# Reading an antibody interface, one substitution at a time

The target is an XRE family transcriptional regulator from Paenibacillaceae.

Target sequence: MSLGSRIKELRLKRNFTQQDMADRLTMGRSNFGHIENDRVTPTSEDLQTLADILKTSTDYLLGRTDDPEQINSRNGIEDTPEIRAIQRAARNMSSNDQKKMLNMIKAAFEEAFSEDD

Starting antibody, heavy and light variable domains, each numbered sequentially from its first residue: VH: EVQLQESGPSLVKPSQTLSLTCSVTGDSISDGFWSWIRKFPGNKLEYMGYIFGSRNPNYHPSLKSRISITRDTSKNQHYLQLSSVTTEDTATYYCANGGFVYWGEGTLVTVSA VL: DIVLTQSPATLSVTPGDSVSLSCRASQSVDEFLHWYQQKSHESPRLLIKYWEQLDSGIPSRFSGSGSGTDFTLSINSVETEDFGMYFCQQNEGFWITFGGGTKLEIK

The predicted pose of the binder on its target:
């Protein structure tokens, strides 16, 4: 299934109209319709907002999994606003600064880390 | 405008497979979100699962090993099969559009020896 | 799955009374709480969608209120055609669930 079809599936599951989705995304209904019909690719920001609204993962919407419930998968990291902020910060860091951040996190949250970390 | 009608046997023996048909008029099932819901004696409602498009249906985990939802777009019908039934599967079975705007009339299925 | 607990199980009233039916969710369902009426030998009929919005053609004596986990369906001045079963339903979770229902019956 395409990105637009997966969006439509989950929109209909929520009983949302295209206008309801457009309002939540702060866009025009025709623009949302183009996304749902695979004529326009959503931005990364809009894709995250879509996943939040539809209570699913960006992995499901992008077709990386066929499991639409995979928000709290035991096999993956939860996609929370806090986790996204940490990932964004890490992308702006050098390898050395990433190591420093990891050491700080380990020191503060030792219970979360194993010897393999 | 959209109408849904369930059909199938009203009596099924334990251990057999319950098979129901939902006939849809007034819209095509090809692009729709089509659900099965059942209402037990005592008025408890249970959402069983759905099918959307041509991909695999989604089944509630409590029924996953026993349930099958399929469709035939040329007949504009979708189907429920529930295997290995017991008397606890006695219920009124409804098909519904995913928006819950259109419900079928429901069909009572009794599981009895 | 999200559990919806309706109370009371039965309400016995005289036409003209005003009533309130309760639905409590085991976790927040945001705006995704809906109310249905079901009369004997009929399919469920949507009354209130998104906790407070009357569906098209539903009389204004019906209203919905609440938030998060606690929701109320109110019927102002019950009419004889209002007797029957009332269910709440949520679609916040991946799996749709329903409340156990409240039977509204004539006293």
């Amino acid at each position: 299934m395409s990105l637009g079809s997966r969006i439509k599936e989950l929109r209909l599951k929520r009983n949302f109209t295209q206008q309801d989705m457009a309002d939540r995304l702060t866009m025009g209904r025709s623009n949302f319709g183009h996304i749902e019909n695979d004529r326009v690719t959503p931005t990364s920001e809009d894709l995250q907002t879509l996943a939040d609204i539809l209570k699913t993962s960006t992995d499901y919407l992008l077709g990386r999994t066929d499991d639409p419930e995979q928000i709290n998968s035991r096999n993956g990291i939860e996609d929370t606003p806090e986790i996204r902020a940490i990932q964004r910060a890490a992308r702006n860091m050098s390898s050395n600064d990433q190591k420093k951040m990891l050491n700080m996190i380990k020191a503060a949250f030792e219970e979360a880390f194993s010897e393999d970390d | 405008e959209v109408q849904l009608q369930e059909s199938g046997p009203s009596l099924v023996k334990p251990s057999q497979t319950l098979s129901l048909t939902c006939s849809v008029t007034g819209d095509s099932i090809s692009d729709g979100f089509w659900s099965w819901i059942r209402k037990f004696p005592g008025n408890k409602l249970e959402y069983m699962g759905y099918i959307f498009g041509s991909r695999n249906p989604n089944y509630h985990p409590s029924l996953k090993s026993r349930i099958s939802i399929t469709r035939d777009t040329s007949k504009n019908q979708h189907y429920l099969q529930l295997s290995s039934v017991t008397t606890e599967d006695t219920a009124t079975y409804y098909c519904a559009n995913g928006g819950f705007v259109y419900w079928g009339e429901g069909t009572l299925v009794t599981v009895s020896a | 799955d999200i559990v919806l607990t309706q109370s009371p199980a039965t309400l016995s009233v005289t036409p003209g009374d005003s009533v309130s039916l309760s639905c409590r969710a085991s976790q927040s369902v945001d705006e995704f709480l809906h109310w249905y009426q079901q009369k004997s030998h009929e399919s469920p009929r949507l009354l209130i969608k998104y906790w407070e919005q009357l569906d098209s053609g539903i009389p204004s004596r019906f209203s919905g209120s609440g938030s998060g986990t606690d929701f109320t369906l109110s019927i102002n001045s019950v009419e004889t055609e209002d007797f029957g079963m009332y269910f709440c339903q949520q679609n916040e979770g991946f799996w749709i669930t329903f409340g156990g229902g409240t039977k509204l019956e004539i006293k």

Every structure and every binding outcome described here is computed by a model; none has been measured.

## CDR-H2 on the target's first helices

Trial 1 puts tryptophan in place of heavy-chain Phe52, in CDR-H2. Given this substitution, the variant is expected to fall far short of the reference, here the starting antibody, in binding the target. In the reference, Phe52 lies against target residues Met1, Lys8, Glu9 and Leu12, a patch that combines greasy surface with the carbon chains of charged residues. The model cannot place the tryptophan variant dependably, so there are no new contacts to read. Tryptophan is larger than phenylalanine, and one possible reason is that the patch has no room for the extra bulk. The reference stays as it was.

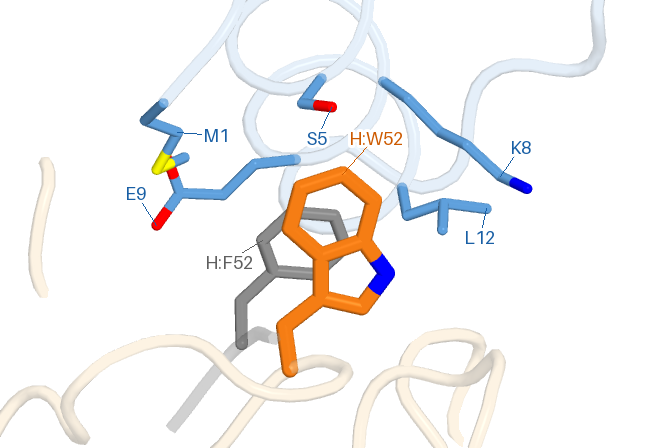
Close-up of tryptophan (orange) in place of heavy-chain Phe52 (gray), with target residues Met1, Ser5, Lys8, Glu9 and Leu12 in blue. The close-ups each come from a single predicted structure, whose polar contacts are dashed; the description keeps to bonds found in a majority of the models.

## CDR-L3 and CDR-L1 around Arg14 and Lys55

Trial 2 puts tyrosine in place of light-chain Glu92, in CDR-L3. The predicted outcome of this substitution is a gain in binding to the target. Before the change, the backbone of Glu92 hydrogen-bonds to target Arg14 while its side chain rests against target Lys55. Tyr92 keeps both contacts. Nearby, light-chain Phe32 now also touches Lys55, while light-chain Phe94 gives up its packing on target Lys13. A plausible reason for the gain is that an aromatic ring offers Lys55 a broader surface than a carboxylate does. Tyr92 is carried forward, and this variant becomes the reference.

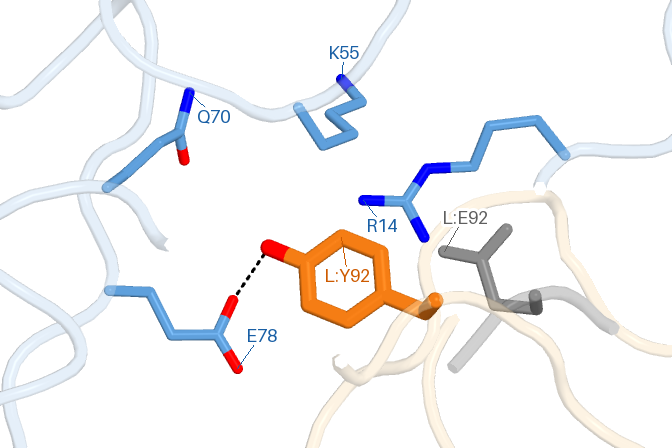
Close-up of tyrosine in place of light-chain Glu92, with target residues Arg14, Lys55, Gln70 and Glu78.

Trial 3 puts tryptophan in place of light-chain Phe32, in CDR-L1. Relative to the reference, this substitution is predicted to make the antibody a much poorer binder of the target. The contacts do not explain why. Phe32 packs against target Arg14, Phe16 and Lys55, and Trp32 touches the same three. There are even additions: the backbone of light-chain Gly93 hydrogen-bonds to Arg14, and light-chain Phe94 packs on Lys13 again. The larger ring system may cost something that a list of contacts does not show, but that is only a guess. Phe32 stays.

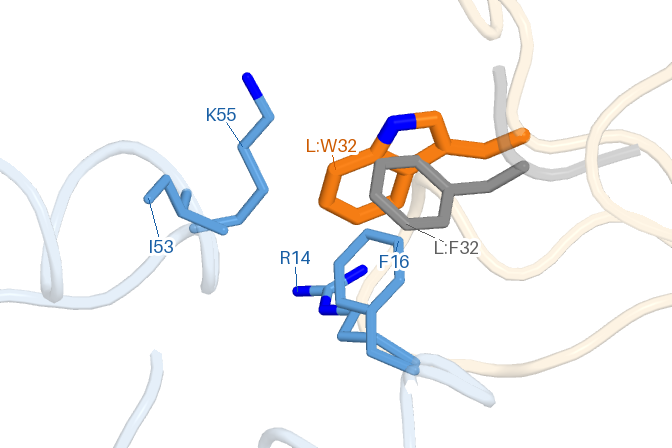
Close-up of tryptophan in place of light-chain Phe32, with the old binder laid onto the new pose and target residues Arg14, Phe16, Ile53 and Lys55 shown.

Trial 4 puts asparagine in place of light-chain Gly93, in CDR-L3. Scoring of this substitution against the target places it, by prediction, far below the reference. Gly93 has no side chain and only brushes target Arg14. Asn93 makes equally light contact with target Lys13, Arg14 and Glu69, so the new side chain earns little for itself. Phe94 regains its packing on Lys13, but two other contacts disappear: a hydrogen bond from the backbone of heavy-chain Asp31 to target Lys8, and the packing of light-chain Asn91 on Arg14. Those losses may contribute, though they hardly seem enough to account for so large a drop. Gly93 is kept.

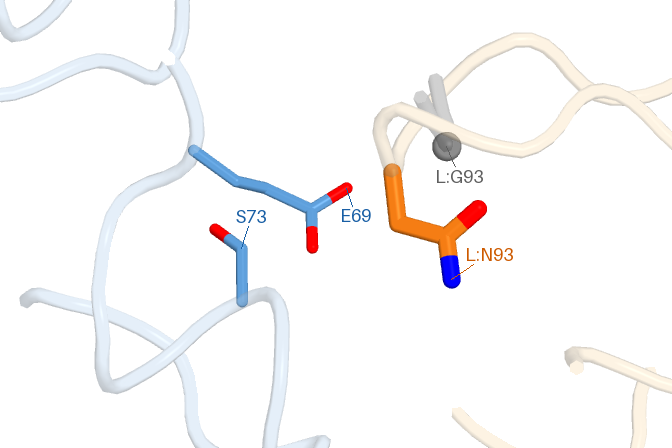
Close-up of asparagine in place of light-chain Gly93, with target residues Glu69 and Ser73.

## Both chains around Lys13 and Arg24

Trial 5 makes three substitutions at once: leucine in place of heavy-chain Phe33 in CDR-H1, aspartate in place of light-chain Glu31 in CDR-L1, and aspartate in place of light-chain Ile96 in CDR-L3. In silico, the combination should raise affinity for the target. Leu33 packs on target Glu9, Leu12 and Lys13, just as Phe33 did. Asp31 preserves the salt bridge that Glu31 made with target Arg24. The clearest new contact is at position 96, where isoleucine had no steady partner and aspartate forms a salt bridge with Lys13.

There are costs too. The model loses a backbone hydrogen bond from heavy-chain Gly99 to target Asn15, one from the side chain of light-chain Tyr50 to the backbone of Asn15, and one from the side chain of light-chain Asn91 to the backbone of Lys13. The new pairing of opposite charges at Lys13 may help offset these, but the three changes were never separated, so none can claim the credit. All three are carried forward in the new reference.

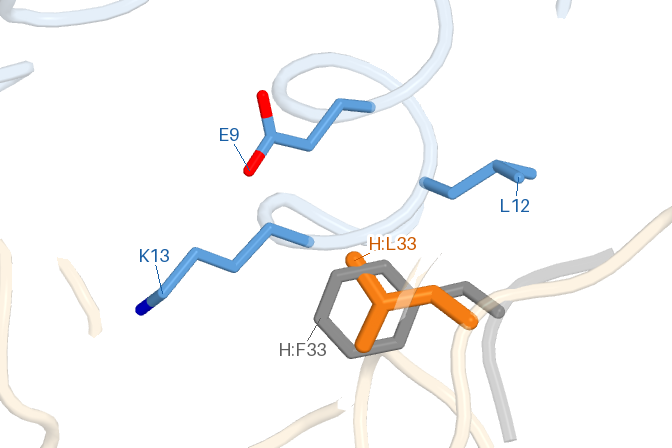
Close-up of leucine in place of heavy-chain Phe33, with target residues Glu9, Leu12 and Lys13.

Trial 6 also combines three: alanine in place of heavy-chain Gly99 in CDR-H3, leucine in place of light-chain Phe32, and leucine in place of light-chain Phe94. Within the antibody, this set of changes is predicted to decrease affinity for the target. Ala99 packs on target Asn15, which Gly99 only grazed. Leu32 holds on to Phe16 but leaves Arg14 and Lys55. Leu94 keeps its backbone hydrogen bond to Lys13 and its packing on target Pro68 and Glu69, but no longer packs on Lys13.

Two hydrogen bonds appear elsewhere, from the side chain of light-chain Tyr50 to the backbone of Asn15 and from the backbone of light-chain Tyr92 to Arg14. They do not make up the difference. Leucine lacks an aromatic ring, which may matter beside these long, positively charged side chains, although the trial cannot say which substitution does the damage. The reference is unchanged.

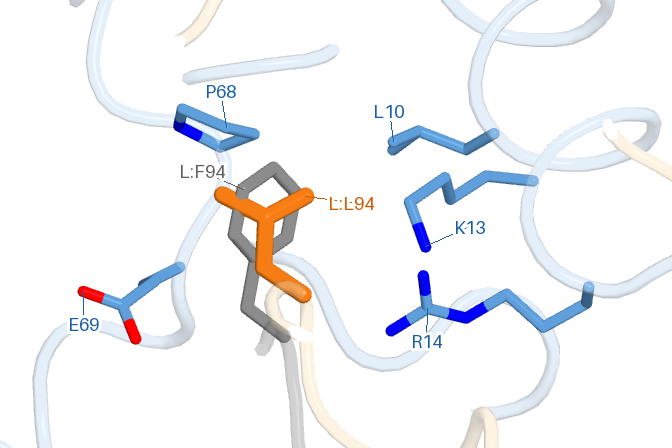
Close-up of leucine in place of light-chain Phe94, with target residues Leu10, Lys13, Arg14, Pro68 and Glu69.

Trial 7 brings together glutamate in place of heavy-chain Arg55 in CDR-H2, alanine in place of heavy-chain Val101 in CDR-H3, and aspartate in place of light-chain Gly93. Given these substitutions, the variant is expected to equal the reference in binding the target. Arg55 has no steady contact in this reference, and neither does Glu55. Val101 only grazes Asn15, and Ala101 loses even that. Asp93 gains a backbone hydrogen bond to Arg14, and heavy-chain Asn56 now packs on Met1. With so little at stake in the original contacts, a flat result is unsurprising, though small effects could also be cancelling out. None of the three is adopted.

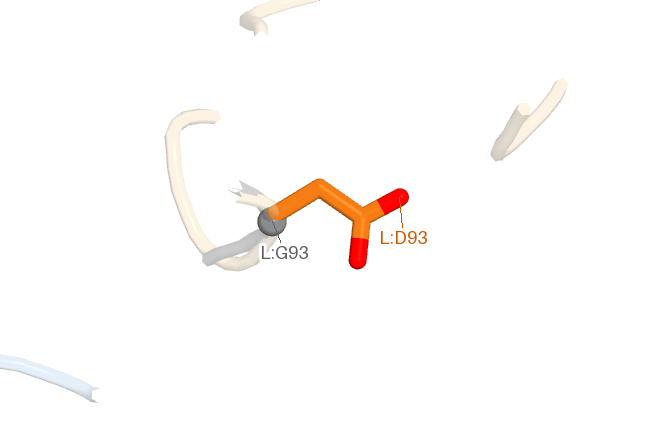
Close-up of aspartate in place of light-chain Gly93, with no target residue close enough to be drawn.

## Aromatic positions and their surroundings

Trial 8 returns to heavy-chain Phe52, now with histidine in its place. The predicted outcome of this substitution is a loss of binding to the target. Phe52 spans Met1, Lys8, Glu9 and Leu12, whereas His52 packs on Glu9 alone. Histidine is smaller and more polar, so it is probably less at home against Met1 and Leu12. Phe52 remains.

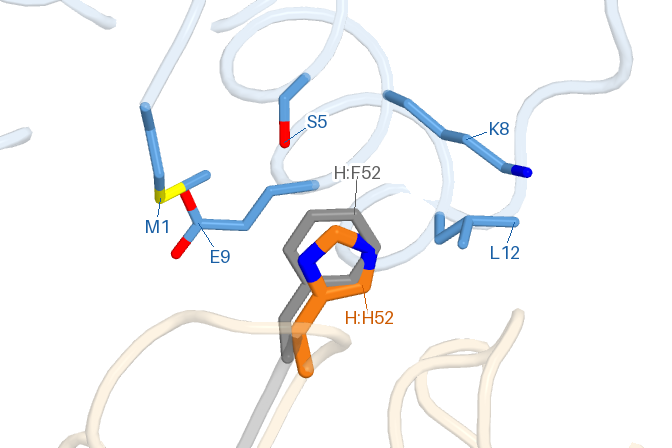
Close-up of histidine in place of heavy-chain Phe52, with target residues Met1, Ser5, Lys8, Glu9 and Leu12.

Trial 9 puts glycine in place of light-chain Phe94. Relative to the reference, this substitution is predicted to make the antibody a poorer binder of the target. The backbone at position 94 still hydrogen-bonds to Lys13, and now to Glu69 as well. What disappears is the packing of the phenylalanine ring on Lys13, Pro68 and Glu69. Glycine has no side chain to replace that surface, which likely explains the loss. Phe94 stays.

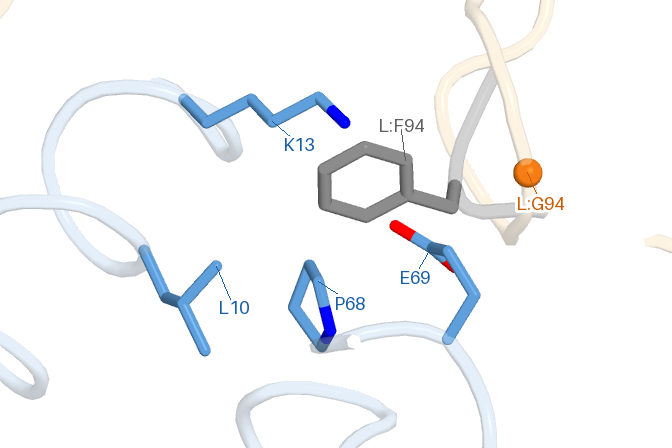
Close-up of glycine in place of light-chain Phe94, with target residues Leu10, Lys13, Pro68 and Glu69.

Trial 10 puts serine in place of light-chain Lys49, a framework residue. Scoring of this substitution against the target places it, by prediction, level with the reference. In this pose Lys49 makes only glancing contact with Asn15, and Ser49 makes no steady contact at all. Little was there to lose, which fits the result. The lysine is retained.

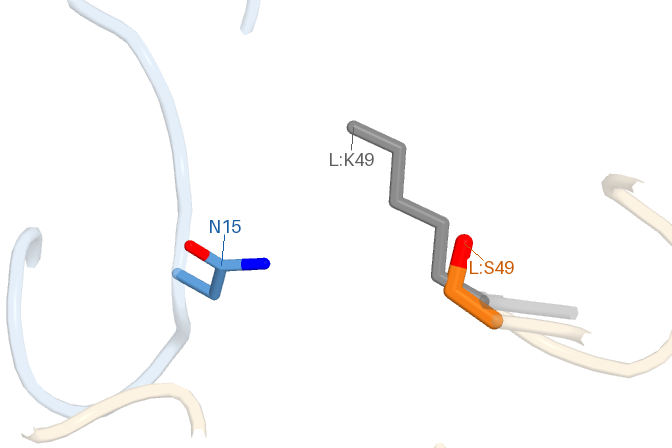
Close-up of serine in place of light-chain Lys49, with target residue Asn15.

Trial 11 puts lysine in place of heavy-chain Tyr50, in CDR-H2. In silico, this substitution should lower affinity for the target by a large margin. Tyr50 hydrogen-bonds to target Glu9 and packs on both Glu9 and Lys13. The model gives no trustworthy placement for the lysine variant, so its contacts cannot be compared. One likely problem is charge, since the new lysine would sit in a neighborhood that already holds the positive Lys13. Tyr50 is kept.

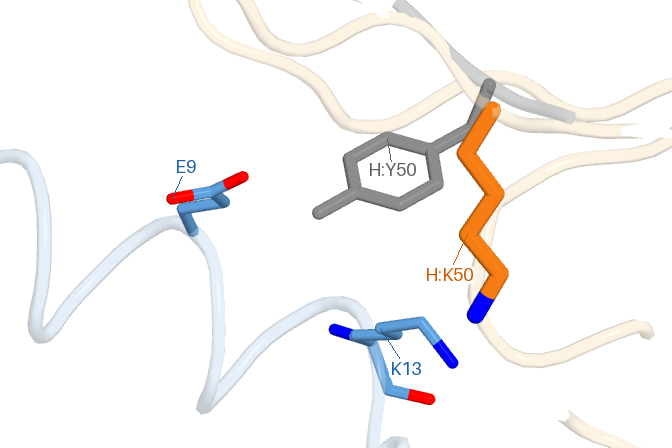
Close-up of lysine in place of heavy-chain Tyr50, with the variant laid onto the earlier design's pose and target residues Glu9 and Lys13 shown.

Trial 12 puts glycine in place of light-chain Ser28, in CDR-L1. Within the antibody, this change is not predicted to alter affinity for the target. Neither residue has a steady contact with the target, so the result is consistent with a position outside the working interface. Ser28 stays.

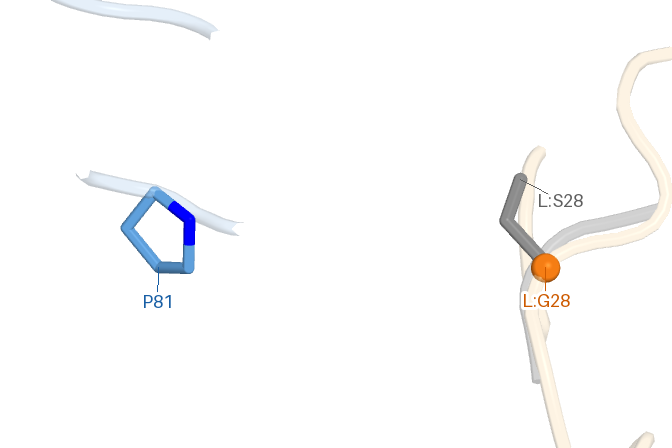
Close-up of glycine in place of light-chain Ser28, with target residue Pro81.

## CDR-L1 beside Phe16 and Ile53

Trial 13 puts tyrosine in place of light-chain Phe32. Given this substitution, the variant is expected to surpass the reference in binding the target. Tyr32 still packs on Phe16 and Lys55, though no longer on Arg14, and its side chain adds a hydrogen bond to the backbone of target Ile53. Other contacts appear around it: light-chain Lys49 forms a salt bridge with target Asp20, Asn91 packs on Arg14, and light-chain Trp95 hydrogen-bonds to Glu69. The simplest reading is that tyrosine keeps the aromatic ring and adds a hydroxyl that can hydrogen-bond. Tyr32 is carried forward in a new reference.

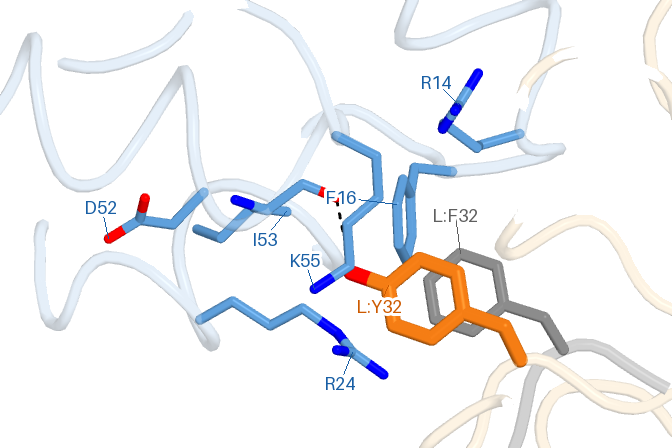
Close-up of tyrosine in place of light-chain Phe32, with target residues Arg14, Phe16, Arg24, Asp52, Ile53 and Lys55.

## The outer part of CDR-H2

Trial 14 puts serine in place of heavy-chain Asn56. The predicted outcome of this substitution is no real change in binding to the target. Neither side chain holds a steady contact, and the only difference noted is that Tyr32 packs on Arg14 again. Exchanging one small polar residue for another away from the contacts would be expected to matter little. Asn56 stays.

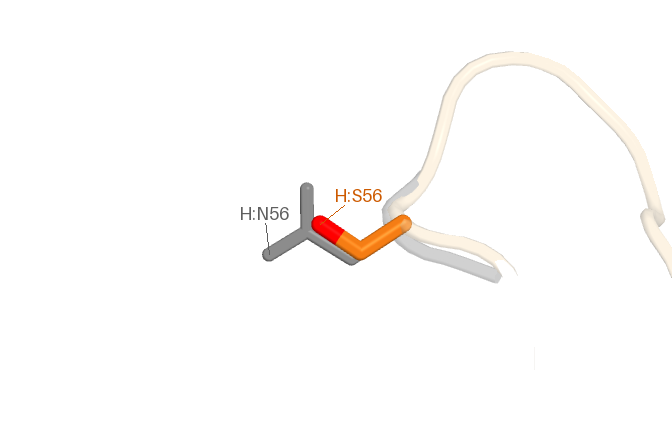
Close-up of serine in place of heavy-chain Asn56, with no target residue close enough to be drawn.

Trial 15 puts tyrosine in place of heavy-chain Asn58. Relative to the reference, this substitution is predicted to make the antibody an equivalent binder of the target. Asn58 skims Glu9 and Pro68, while Tyr58 packs properly on Pro68. The added aromatic contact brings no predicted benefit, and the contacts do not show why. The reference keeps Asn58.

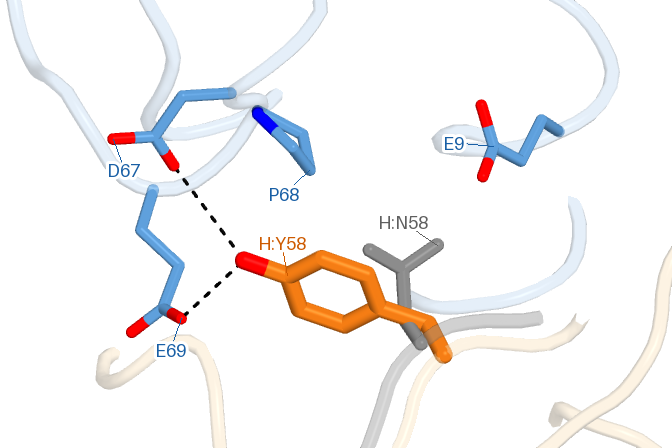
Close-up of tyrosine in place of heavy-chain Asn58, with target residues Glu9, Asp67, Pro68 and Glu69.

## Charged contacts at Glu9, Arg24 and Lys55

Trial 16 combines phenylalanine in place of heavy-chain Arg55, tyrosine in place of light-chain Asp31, and glutamine in place of light-chain Phe94. Scoring of this combination against the target places it, by prediction, far below the reference. In the current reference Arg55 does have a role, packing on Met1 and forming a salt bridge with Glu9. Phe55 packs on Met1 and Ser5 but cannot form that bridge. Tyr31 loses the salt bridge to Arg24. Gln94 keeps the backbone hydrogen bond to Lys13 and the packing on Pro68, but not the packing on Lys13 and Glu69.

Phe52 gains Ser5 and Tyr32 gains Arg14, yet the contacts of Lys49 with Asp20, Asn91 with Arg14 and Trp95 with Glu69 all vanish. Losing two charge pairs probably contributes, but the three substitutions cannot be told apart. None is adopted.

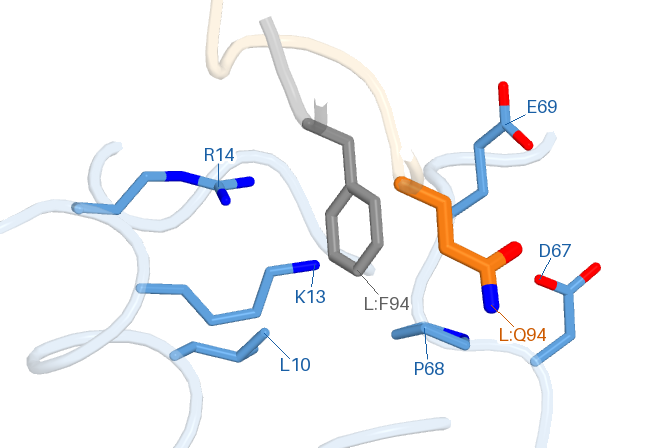
Close-up of glutamine in place of light-chain Phe94, with target residues Leu10, Lys13, Arg14, Asp67, Pro68 and Glu69.

Trial 17 puts glutamate in place of light-chain Asp30, in CDR-L1. In silico, this substitution should not alter affinity for the target. Asp30 forms a salt bridge with Lys55, and so does Glu30. The negative charge is preserved, which is probably why the slightly longer side chain makes no difference. Asp30 stays.

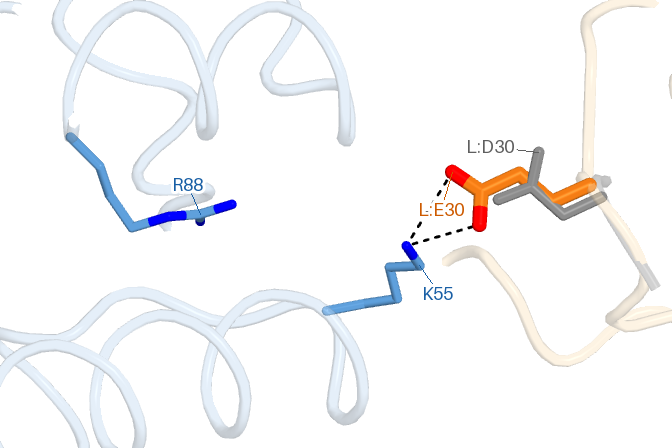
Close-up of glutamate in place of light-chain Asp30, with target residues Lys55 and Arg88.

## The final complex

The best design is the reference set in trial 13. It carries heavy-chain Leu33 and light-chain Asp31, Tyr32, Tyr92 and Asp96, and it is predicted to bind far better than the starting antibody.

Final design: VH: EVQLQESGPSLVKPSQTLSLTCSVTGDSISDGLWSWIRKFPGNKLEYMGYIFGSRNPNYHPSLKSRISITRDTSKNQHYLQLSSVTTEDTATYYCANGGFVYWGEGTLVTVSA VL: DIVLTQSPATLSVTPGDSVSLSCRASQSVDDYLHWYQQKSHESPRLLIKYWEQLDSGIPSRFSGSGSGTDFTLSINSVETEDFGMYFCQQNYGFWDTFGGGTKLEIK

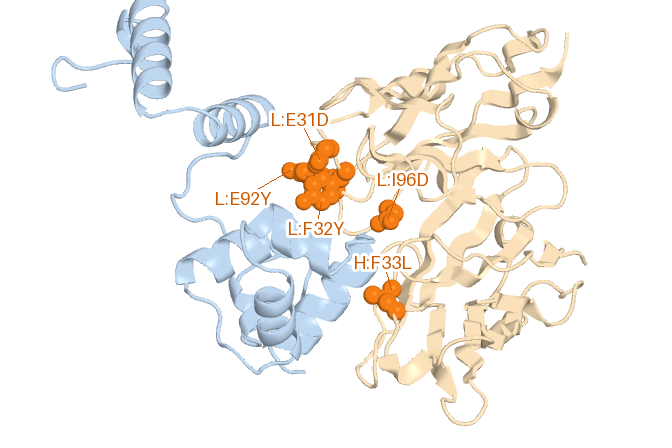
The whole final complex, with the target in pale blue, the binder in pale orange, and the side chains that differ from the start as orange spheres.

## What this target wants from a binder

The predictions favor aromatic side chains at a few key positions. Heavy-chain 52 favors phenylalanine, against Met1, Lys8, Glu9 and Leu12; both tryptophan and histidine are predicted to be worse. Heavy-chain 50 favors tyrosine, and lysine there is best avoided. Light-chain 94 favors phenylalanine: glycine alone is predicted to weaken binding, and leucine and glutamine each appear only in combinations that do worse. Light-chain 32 favors tyrosine over phenylalanine, with tryptophan much worse and leucine doubtful. Tyrosine is also preferred to glutamate at light-chain 92, beside Lys55.

Around this aromatic core, the target offers charges to pair with. Acidic residues at light-chain 30 and 31 face Lys55 and Arg24, and either acid seems to serve at position 30. Aspartate at light-chain 96 faces Lys13, and leucine at heavy-chain 33 is tolerated, but both arrived in the same combination, so their separate value is unproven. Arginine at heavy-chain 55 pairs with Glu9 in the final model, though glutamate there made no difference, in combination, when that pairing was absent.

Light-chain 93 is best left as glycine: asparagine is predicted to be very costly, while aspartate was neutral within a combination. Light-chain 28 and heavy-chain 56 and 58 appear tolerant. Light-chain 49 looked equally tolerant, but it was tested before its lysine paired with Asp20, so that verdict may not hold for the final design.